# Side-chain swaps in a minibinder against a cupin type-2 domain-containing protein

The target is a cupin type-2 domain-containing protein from the unclassified Microgenomates group.

Target sequence: MKLIHSKTIPFQTVNHVGSTVQKKVLIDKGIIPSLEKFSLATFKPGESAPSHVHTSMYEVYFVDQGLITFTVSSKKIELQKGDCLIIEPNEEHAAINTTQSPTHLIYLGIANG

Starting binder: DEEDEEDIAILYALFRMYVSLFERPDKGDPIVQKILNSVREILKIMVEAFGNEELRKMFEKVMKEAEEKLKQ

Structure prediction before any mutation:
């Protein structure tokens, strides 16, 4: 396996209807045990990722820059730089950048089994 | 050069993520440990692929400090 330089990997719109959030997948499943995905995500001011849920995966979000508001199982959680949110399987969640500055996140998908 | 700068910035963000996870009150939880191991493996791969001597020393320092805190 060969790790490709991040700048050569294009950003792409997340695979959710109605979202304009940009994502860059750096490591996909099959490379590191239990890691389903390692990616970078950028939320421009006002951008949102619609509510969704995974039944067999933990999702981990780390805020590298900016602020972000998550709704997890109907509870609002605001995160700032340095915060790390762990979303358990079957927890429905959505995110929005309600600020006027971009937000940069590190995302990990971690398999439950 | 610009390629290296982006990869180095990602490495620093991952180091900060690792430290943040290690400082959590629930770091003893099996899922948090699994997440820590995953970040460690990502860091290891990226340091070997894109790191310089400074970044390798930083990786070793962070891992050693984490190991010492686990013994407390």
């Amino acid at each position: 396996m060969k790790l490709i330089h991040s700048k050569t990997i294009p950003f792409q719109t997340v695979n959710h209807v109605g979202s304009t959030v940009q994502k860059k997948v750096l490591i996909d499943k099959g490379i590191i045990p239990s890691l389903e995905k390692f990616s970078l995500a950028t939320f421009k001011p006002g951008e949102s990722a619609p509510s969704h849920v995974h039944t067999s995966m933990y999702e981990v979000y780390f805020v590298d820059q900016g602020l972000i508001t998550f709704t997890v199982s109907s509870k609002k959680i605001e995160l700032q730089k340095g915060d790390c949110l762990i979303i358990e399987p079957n927890e429905e969640h959505a995110a929005i950048n309600t600020t006027q500055s971009p937000t940069h996140l590190i995302y990990l998908g971690i398999a439950n089994g | 050069d610009e390629e290296d700068e982006e990869d180095i910035a990602i490495l620093y963000a991952l180091f900060r993520m690792y430290v943040s996870l290690f400082e959590r009150p629930d770091k003893g939880d099996p899922i948090v440990q699994k997440i820590l191991n995953s970040v460690r493996e990502i860091l290891k791969i990226m340091v070997e692929a894109f790191g310089n001597e400074e970044l390798r020393k930083m990786f070793e320092k962070v891992m050693k400090e984490a190991e010492e805190k686990l013994k407390q």

All structures here were computer-generated, and the effects on binding were predicted from those models rather than measured.

## The binder's N-terminus and helix faces

The first mutant, E3A with I31T, ranked level with the starting design, which remained the current lead. Ala3 lost contact with target Lys7 and only grazed His5. Thr31 stayed against target Tyr58 and added a hydrogen bond to it, with no net benefit for the pair.

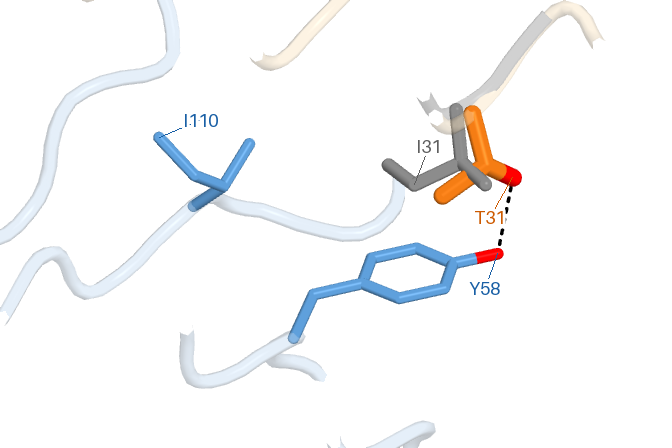
I31T near target Tyr58 and Ile110, with the old side chain gray, the new one orange and target residues blue. In every panel, a dashed line is a polar contact in that particular model; only those that persist from model to model count as bonds in the text.

I10Y with I31L ranked worse. In helix 1, Ile10 had rested against target Leu26 and Leu40, whereas Tyr10 traded Leu26 for polar Ser6, perhaps a poorer fit for a large ring. Leu31 still met target Tyr58.

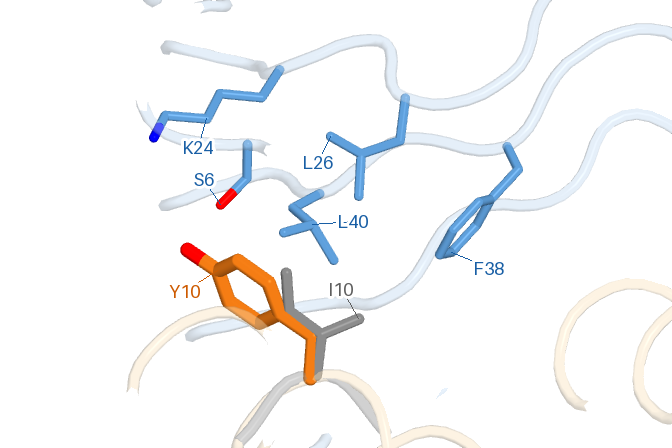
I10Y with target Ser6, Lys24, Leu26, Phe38 and Leu40.

L14W plus E41R scored far below the lead. Leu14 had touched target Phe38 and Ile106, and Glu41 target Ile32. The mutant could not be placed reliably on the target, so crowding by tryptophan is only a guess.

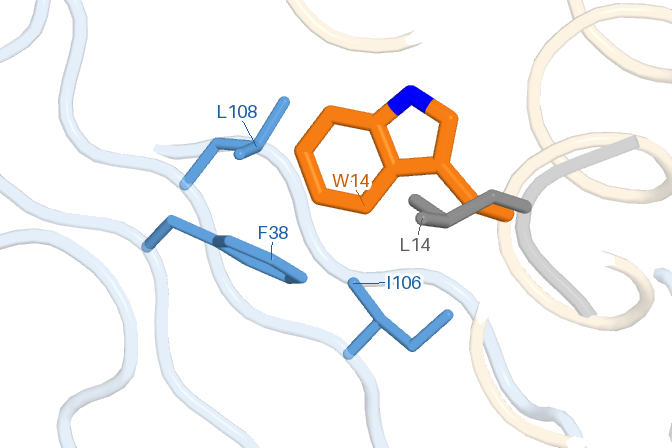
L14W with target Phe38, Ile106 and Leu108.

With E2V and L21E, the modelled interaction got weaker. Val2 gave up a salt bridge to target Lys7, while Glu21 put a charge where leucine had covered target Cys84. Binder Arg24 also lost its hydrogen bond to that cysteine's backbone. Either swap could have contributed.

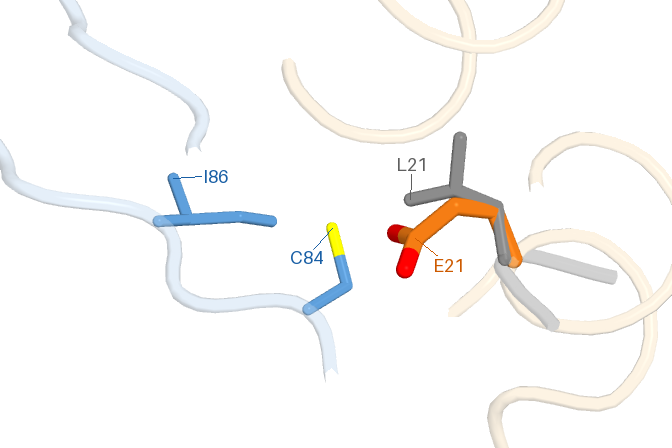
L21E beside target Cys84 and Ile86.

D7G and F50E left the ranking essentially unchanged. Asp7's hydrogen bonds to target His5 and Ser6 disappeared, as did Phe50's contacts with target Leu3 and His5. These links to the target's N-terminus appeared dispensable.

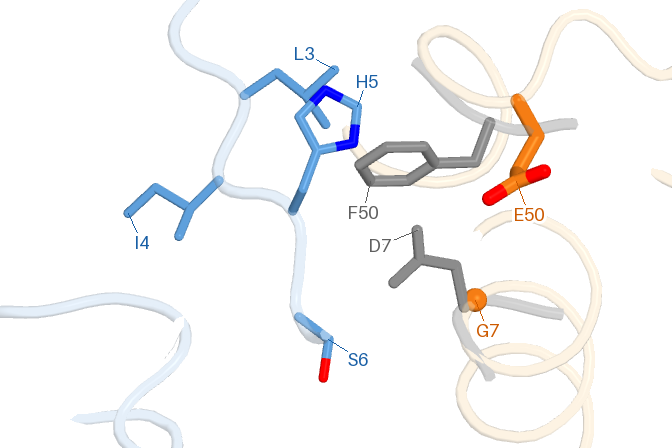
F50E and D7G along target Leu3, Ile4, His5 and Ser6.

## The hydrophobic sheet and its rim

I35L with E41D ranked far worse. In helix 2, Leu35 kept isoleucine's partners, target Val60 and Ile86, and also reached Tyr58 and Ile110. However, binder Lys34 slipped off target Ser34 and Ile110, and Asp41 fell short of Ile32. Leucine's different branching may have disturbed the fit.

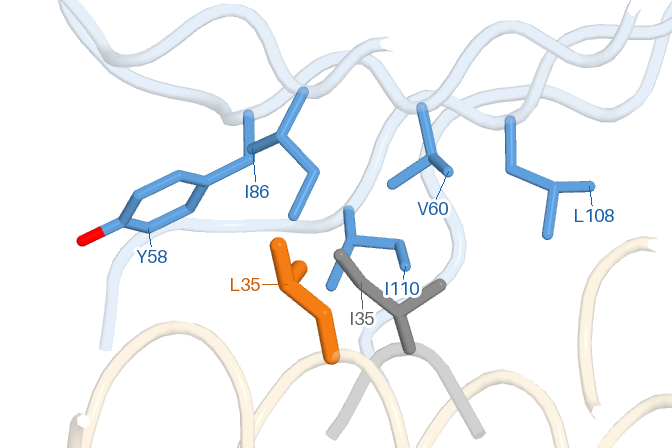
I35L among target Tyr58, Val60, Ile86, Leu108 and Ile110.

D7S and L14D scored below the lead. Ser7 lost the hydrogen bonds to the target, and Asp14 kept target Phe38 but lost Ile106. Since glycine had been tolerated at binder position 7, the likelier cause was a carboxylate against a nonpolar surface.

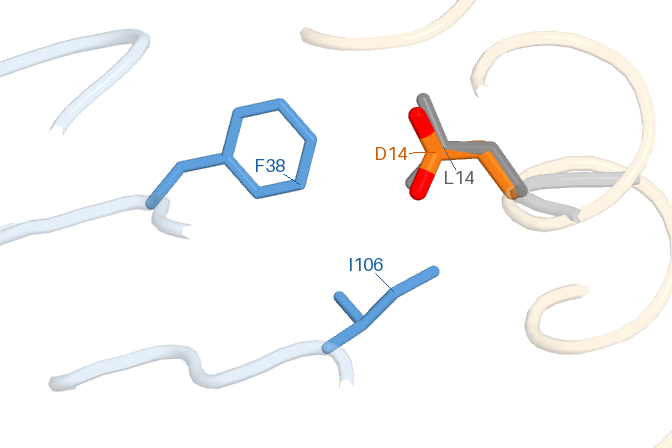
L14D beside target Phe38 and Ile106.

The predicted interaction became much weaker with S20F and V39W. Phe20 replaced a hydrogen bond to the backbone of target Gly82 with packing against Gly82 and Phe62. Trp39 met target Val60 and Leu108, which valine had at most brushed. Meanwhile binder Ile10, Ala13 and Met17 each lost a partner, suggesting that the added bulk displaced helix 1.

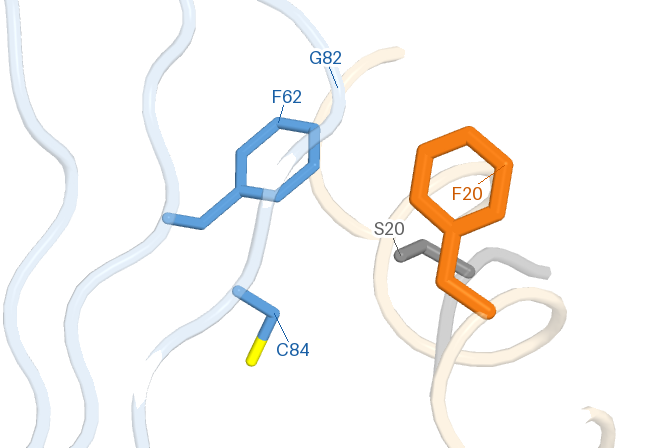
S20F near target Phe62, Gly82 and Cys84.

R24L with E41A ranked worse. From the loop between the helices, Arg24 had lain against target Ile86 and hydrogen-bonded to the Cys84 backbone. Leu24 did neither, and binder Ser20 lost its hydrogen bond too. Ala41 still touched target Ile32, making the missing arginine the stronger suspect.

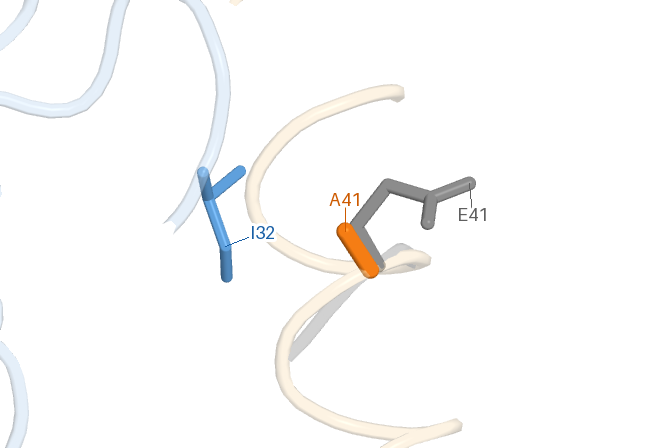
E41A beside target Ile32.

Paired with I31F, R24L scored far below the lead. The hydrogen bonds to target Cys84 and Gly82 were again absent, while Phe31 kept target Tyr58. The shared loss pointed toward Arg24, though the contacts did not explain the steeper drop.

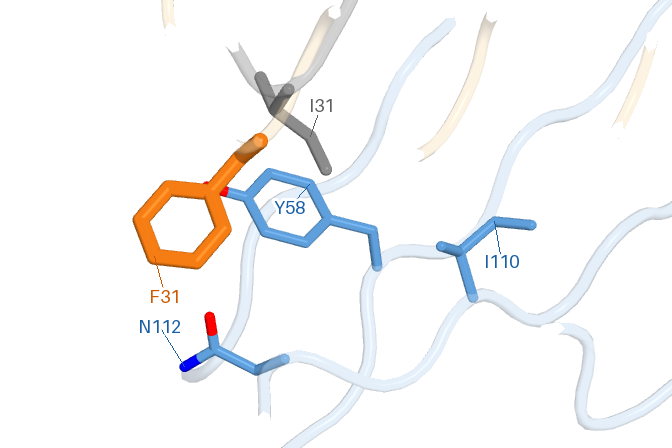
I31F with target Tyr58, Ile110 and Asn112.

## Helix 2 and the target's chain ends

E41D and F50Y ranked about even with the lead. Tyr50 exchanged contacts with target Leu3 and His5 for a hydrogen bond to the Ile4 backbone. Asp41 reached target Ile32 this time, and its tolerance here cast more suspicion on I35L in the earlier pairing.

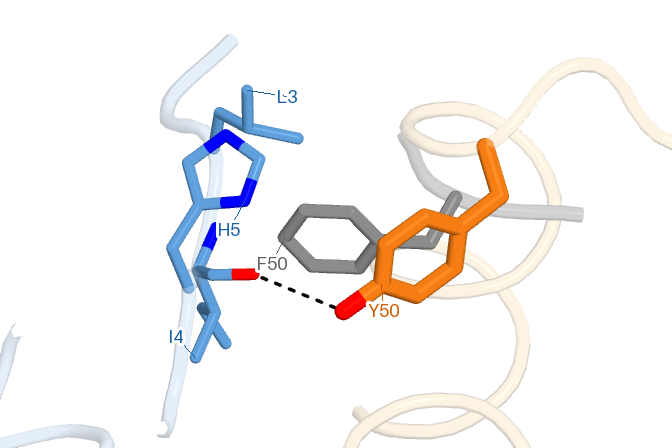
F50Y near target Leu3, Ile4 and His5.

K34W with V39L ranked far worse. Trp34 spread over target Tyr58 and the C-terminal residues but lost lysine's hydrogen bond to the Ala111 backbone. Leu39, like valine, only skimmed target Leu108. Binder Glu41 and Ile42 also lost target Ile32 and Ile27, respectively, so broader coverage may have unseated part of helix 2.

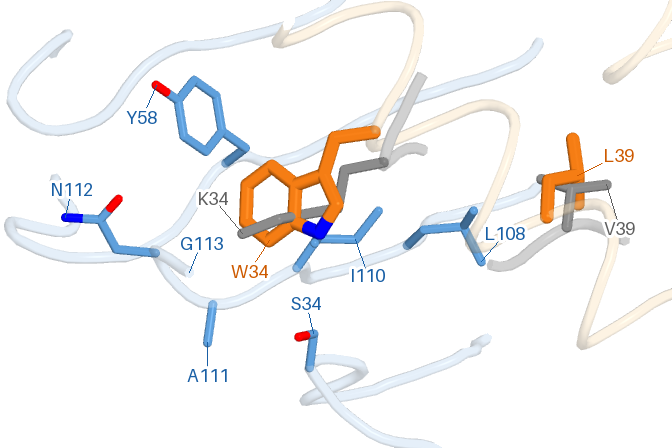
K34W and V39L with target Ser34, Tyr58, Leu108 and Ile110 through Gly113.

E48D with A49Q ranked better and became the current lead, so both swaps were carried forward. Ala49 had hardly reached target Leu3, but the longer, polar Gln49 hydrogen-bonded to the backbone of target Ile4, which binder Phe50 now also touched. Neither glutamate nor aspartate at 48 held a lasting contact, so glutamine was the more plausible contributor, although it was not tested alone.

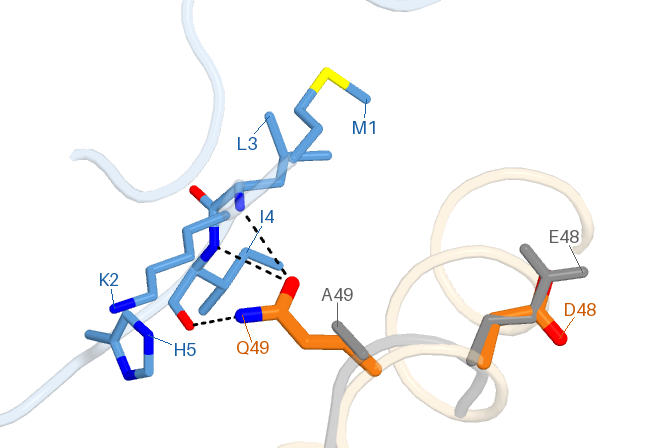
A49Q and E48D alongside target Met1 through His5.

## Polar edges and the central contacts

E6A and I31V scored on a par with this new lead and were not kept. Ala6 surrendered a hydrogen bond to target Ser6 and a salt bridge to Lys24, while Val31 maintained contact with target Tyr58. Water competes for such polar partners, which may explain the small effect.

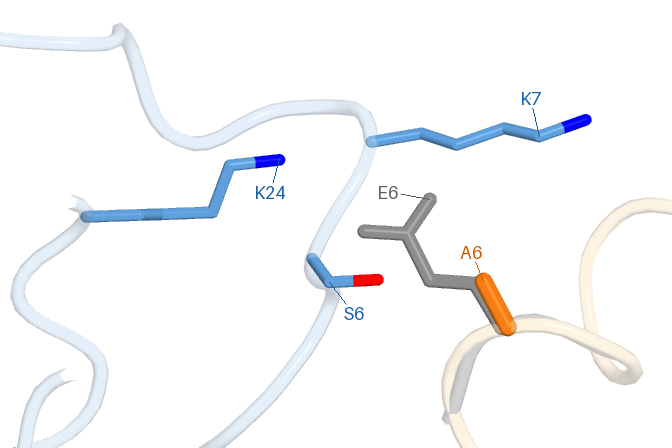
E6A with target Ser6, Lys7 and Lys24.

R16V plus I42V made the modelled interaction weaker. Val16 still touched target Phe62 but could not replace arginine's salt bridge to Asp64. The shorter Val42 retained target Ile27 and Phe38 but lost Leu35. The two losses could not be separated.

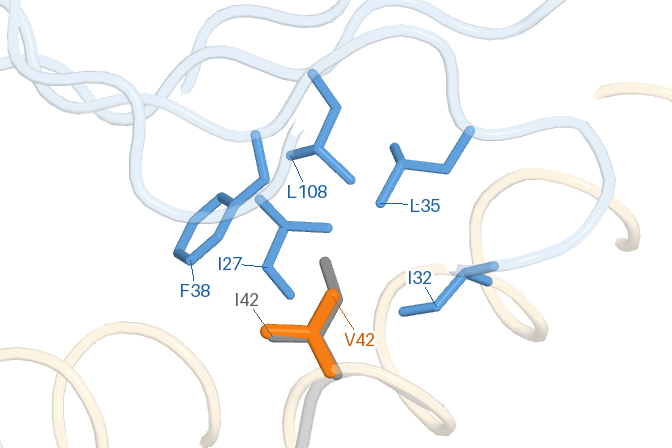
I42V among target Ile27, Ile32, Leu35, Phe38 and Leu108.

D7N and L43M made no real difference to the ranking. Asn7 dropped the hydrogen bond to the backbone of target Ser6, echoing the earlier tolerance of glycine. Neither leucine nor methionine at binder position 43 consistently engaged the target.

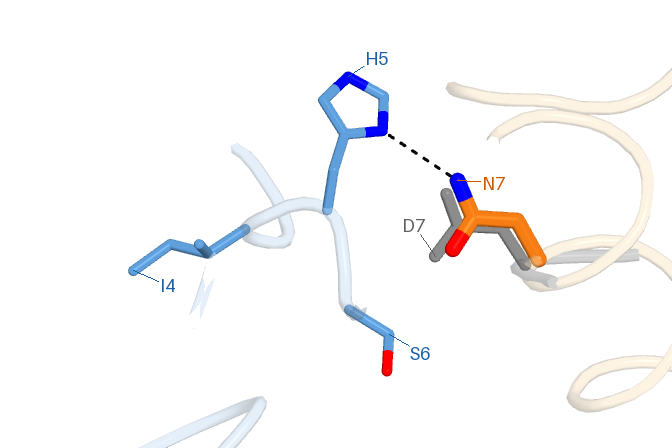
D7N near target Ile4, His5 and Ser6.

With M17F and I42Y, the modelled interaction got stronger, and this mutant took over as the current lead. Phe17 kept methionine's partners, target Phe62, Ile106 and Leu108, and added Phe38 and Val60. Tyr42 held target Ile27 and Phe38 while trading Leu35 for Ile32. The rings probably filled the hydrophobic surface better, though neither could be credited alone. The gain came despite binder Ser20 losing its hydrogen bond and Leu21 leaving target Cys84.

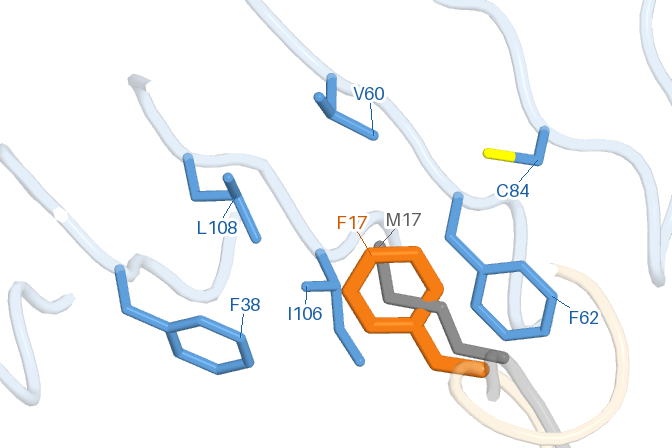
M17F among target Phe38, Val60, Phe62, Cys84, Ile106 and Leu108.

D7N with N37K scored far below that lead. Asn7 hydrogen-bonded to target Ser6 but lost His5, while binder Glu6 left target Ser6 and binder Ile35 left target Ile110. Position 37 had no persistent target partner before or after. D7N had been tolerated in the previous lead, so N37K or the changed background may have mattered, but the contacts did not account for so large a fall.

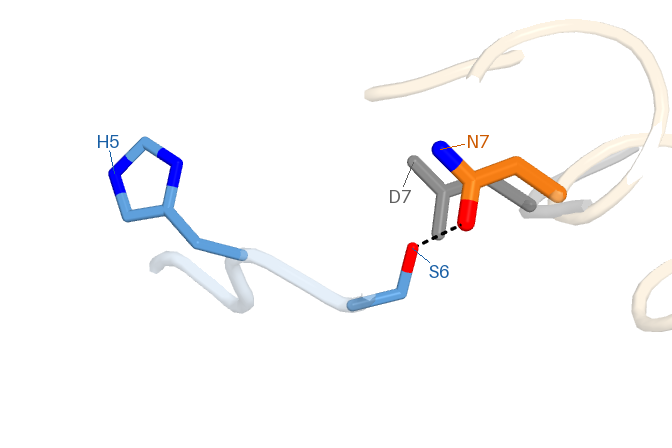
D7N beside target His5 and Ser6.

## What this target wants from a binder

The best design carried M17F, I42Y, E48D and A49Q. It ranked better than the start and had a confidently predicted interface.

Final binder: DEEDEEDIAILYALFRFYVSLFERPDKGDPIVQKILNSVREYLKIMVDQFGNEELRKMFEKVMKEAEEKLKQ

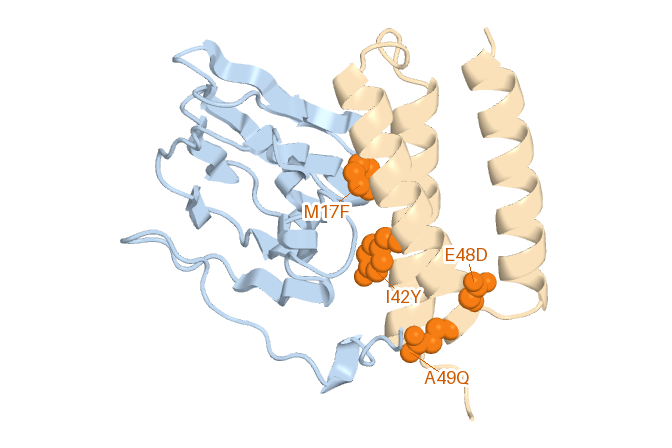
The final complex, with the target pale blue, the binder pale orange and side chains that differ from the start as orange spheres.

The predictions favored a hydrophobic center of binder Ile10, Leu14, Phe17, Ile35 and Tyr42, covering the target surface around Phe38, Val60, Phe62 and Leu108. Aromatic rings suited 17 and 42 together, while 10, 14 and 35 fared best with their original aliphatic side chains.

Around that center, they favored long polar side chains: Arg16 for target Asp64, and Arg24, Lys34 and Gln49 for available backbone groups. In the final model, Gln49 bonded to the backbone of target Leu3 rather than Ile4. Binder positions 3, 6 and 50 looked permissive, and 31 accepted valine or threonine.

Swaps to avoid, judging only from pairs, included acids at binder positions 14 and 21, leucine at 24 or 35, large rings at 10, 14, 20, 31, 34 and 39, and possibly lysine at 37. Added contacts often accompanied a worse prediction when established ones were lost elsewhere.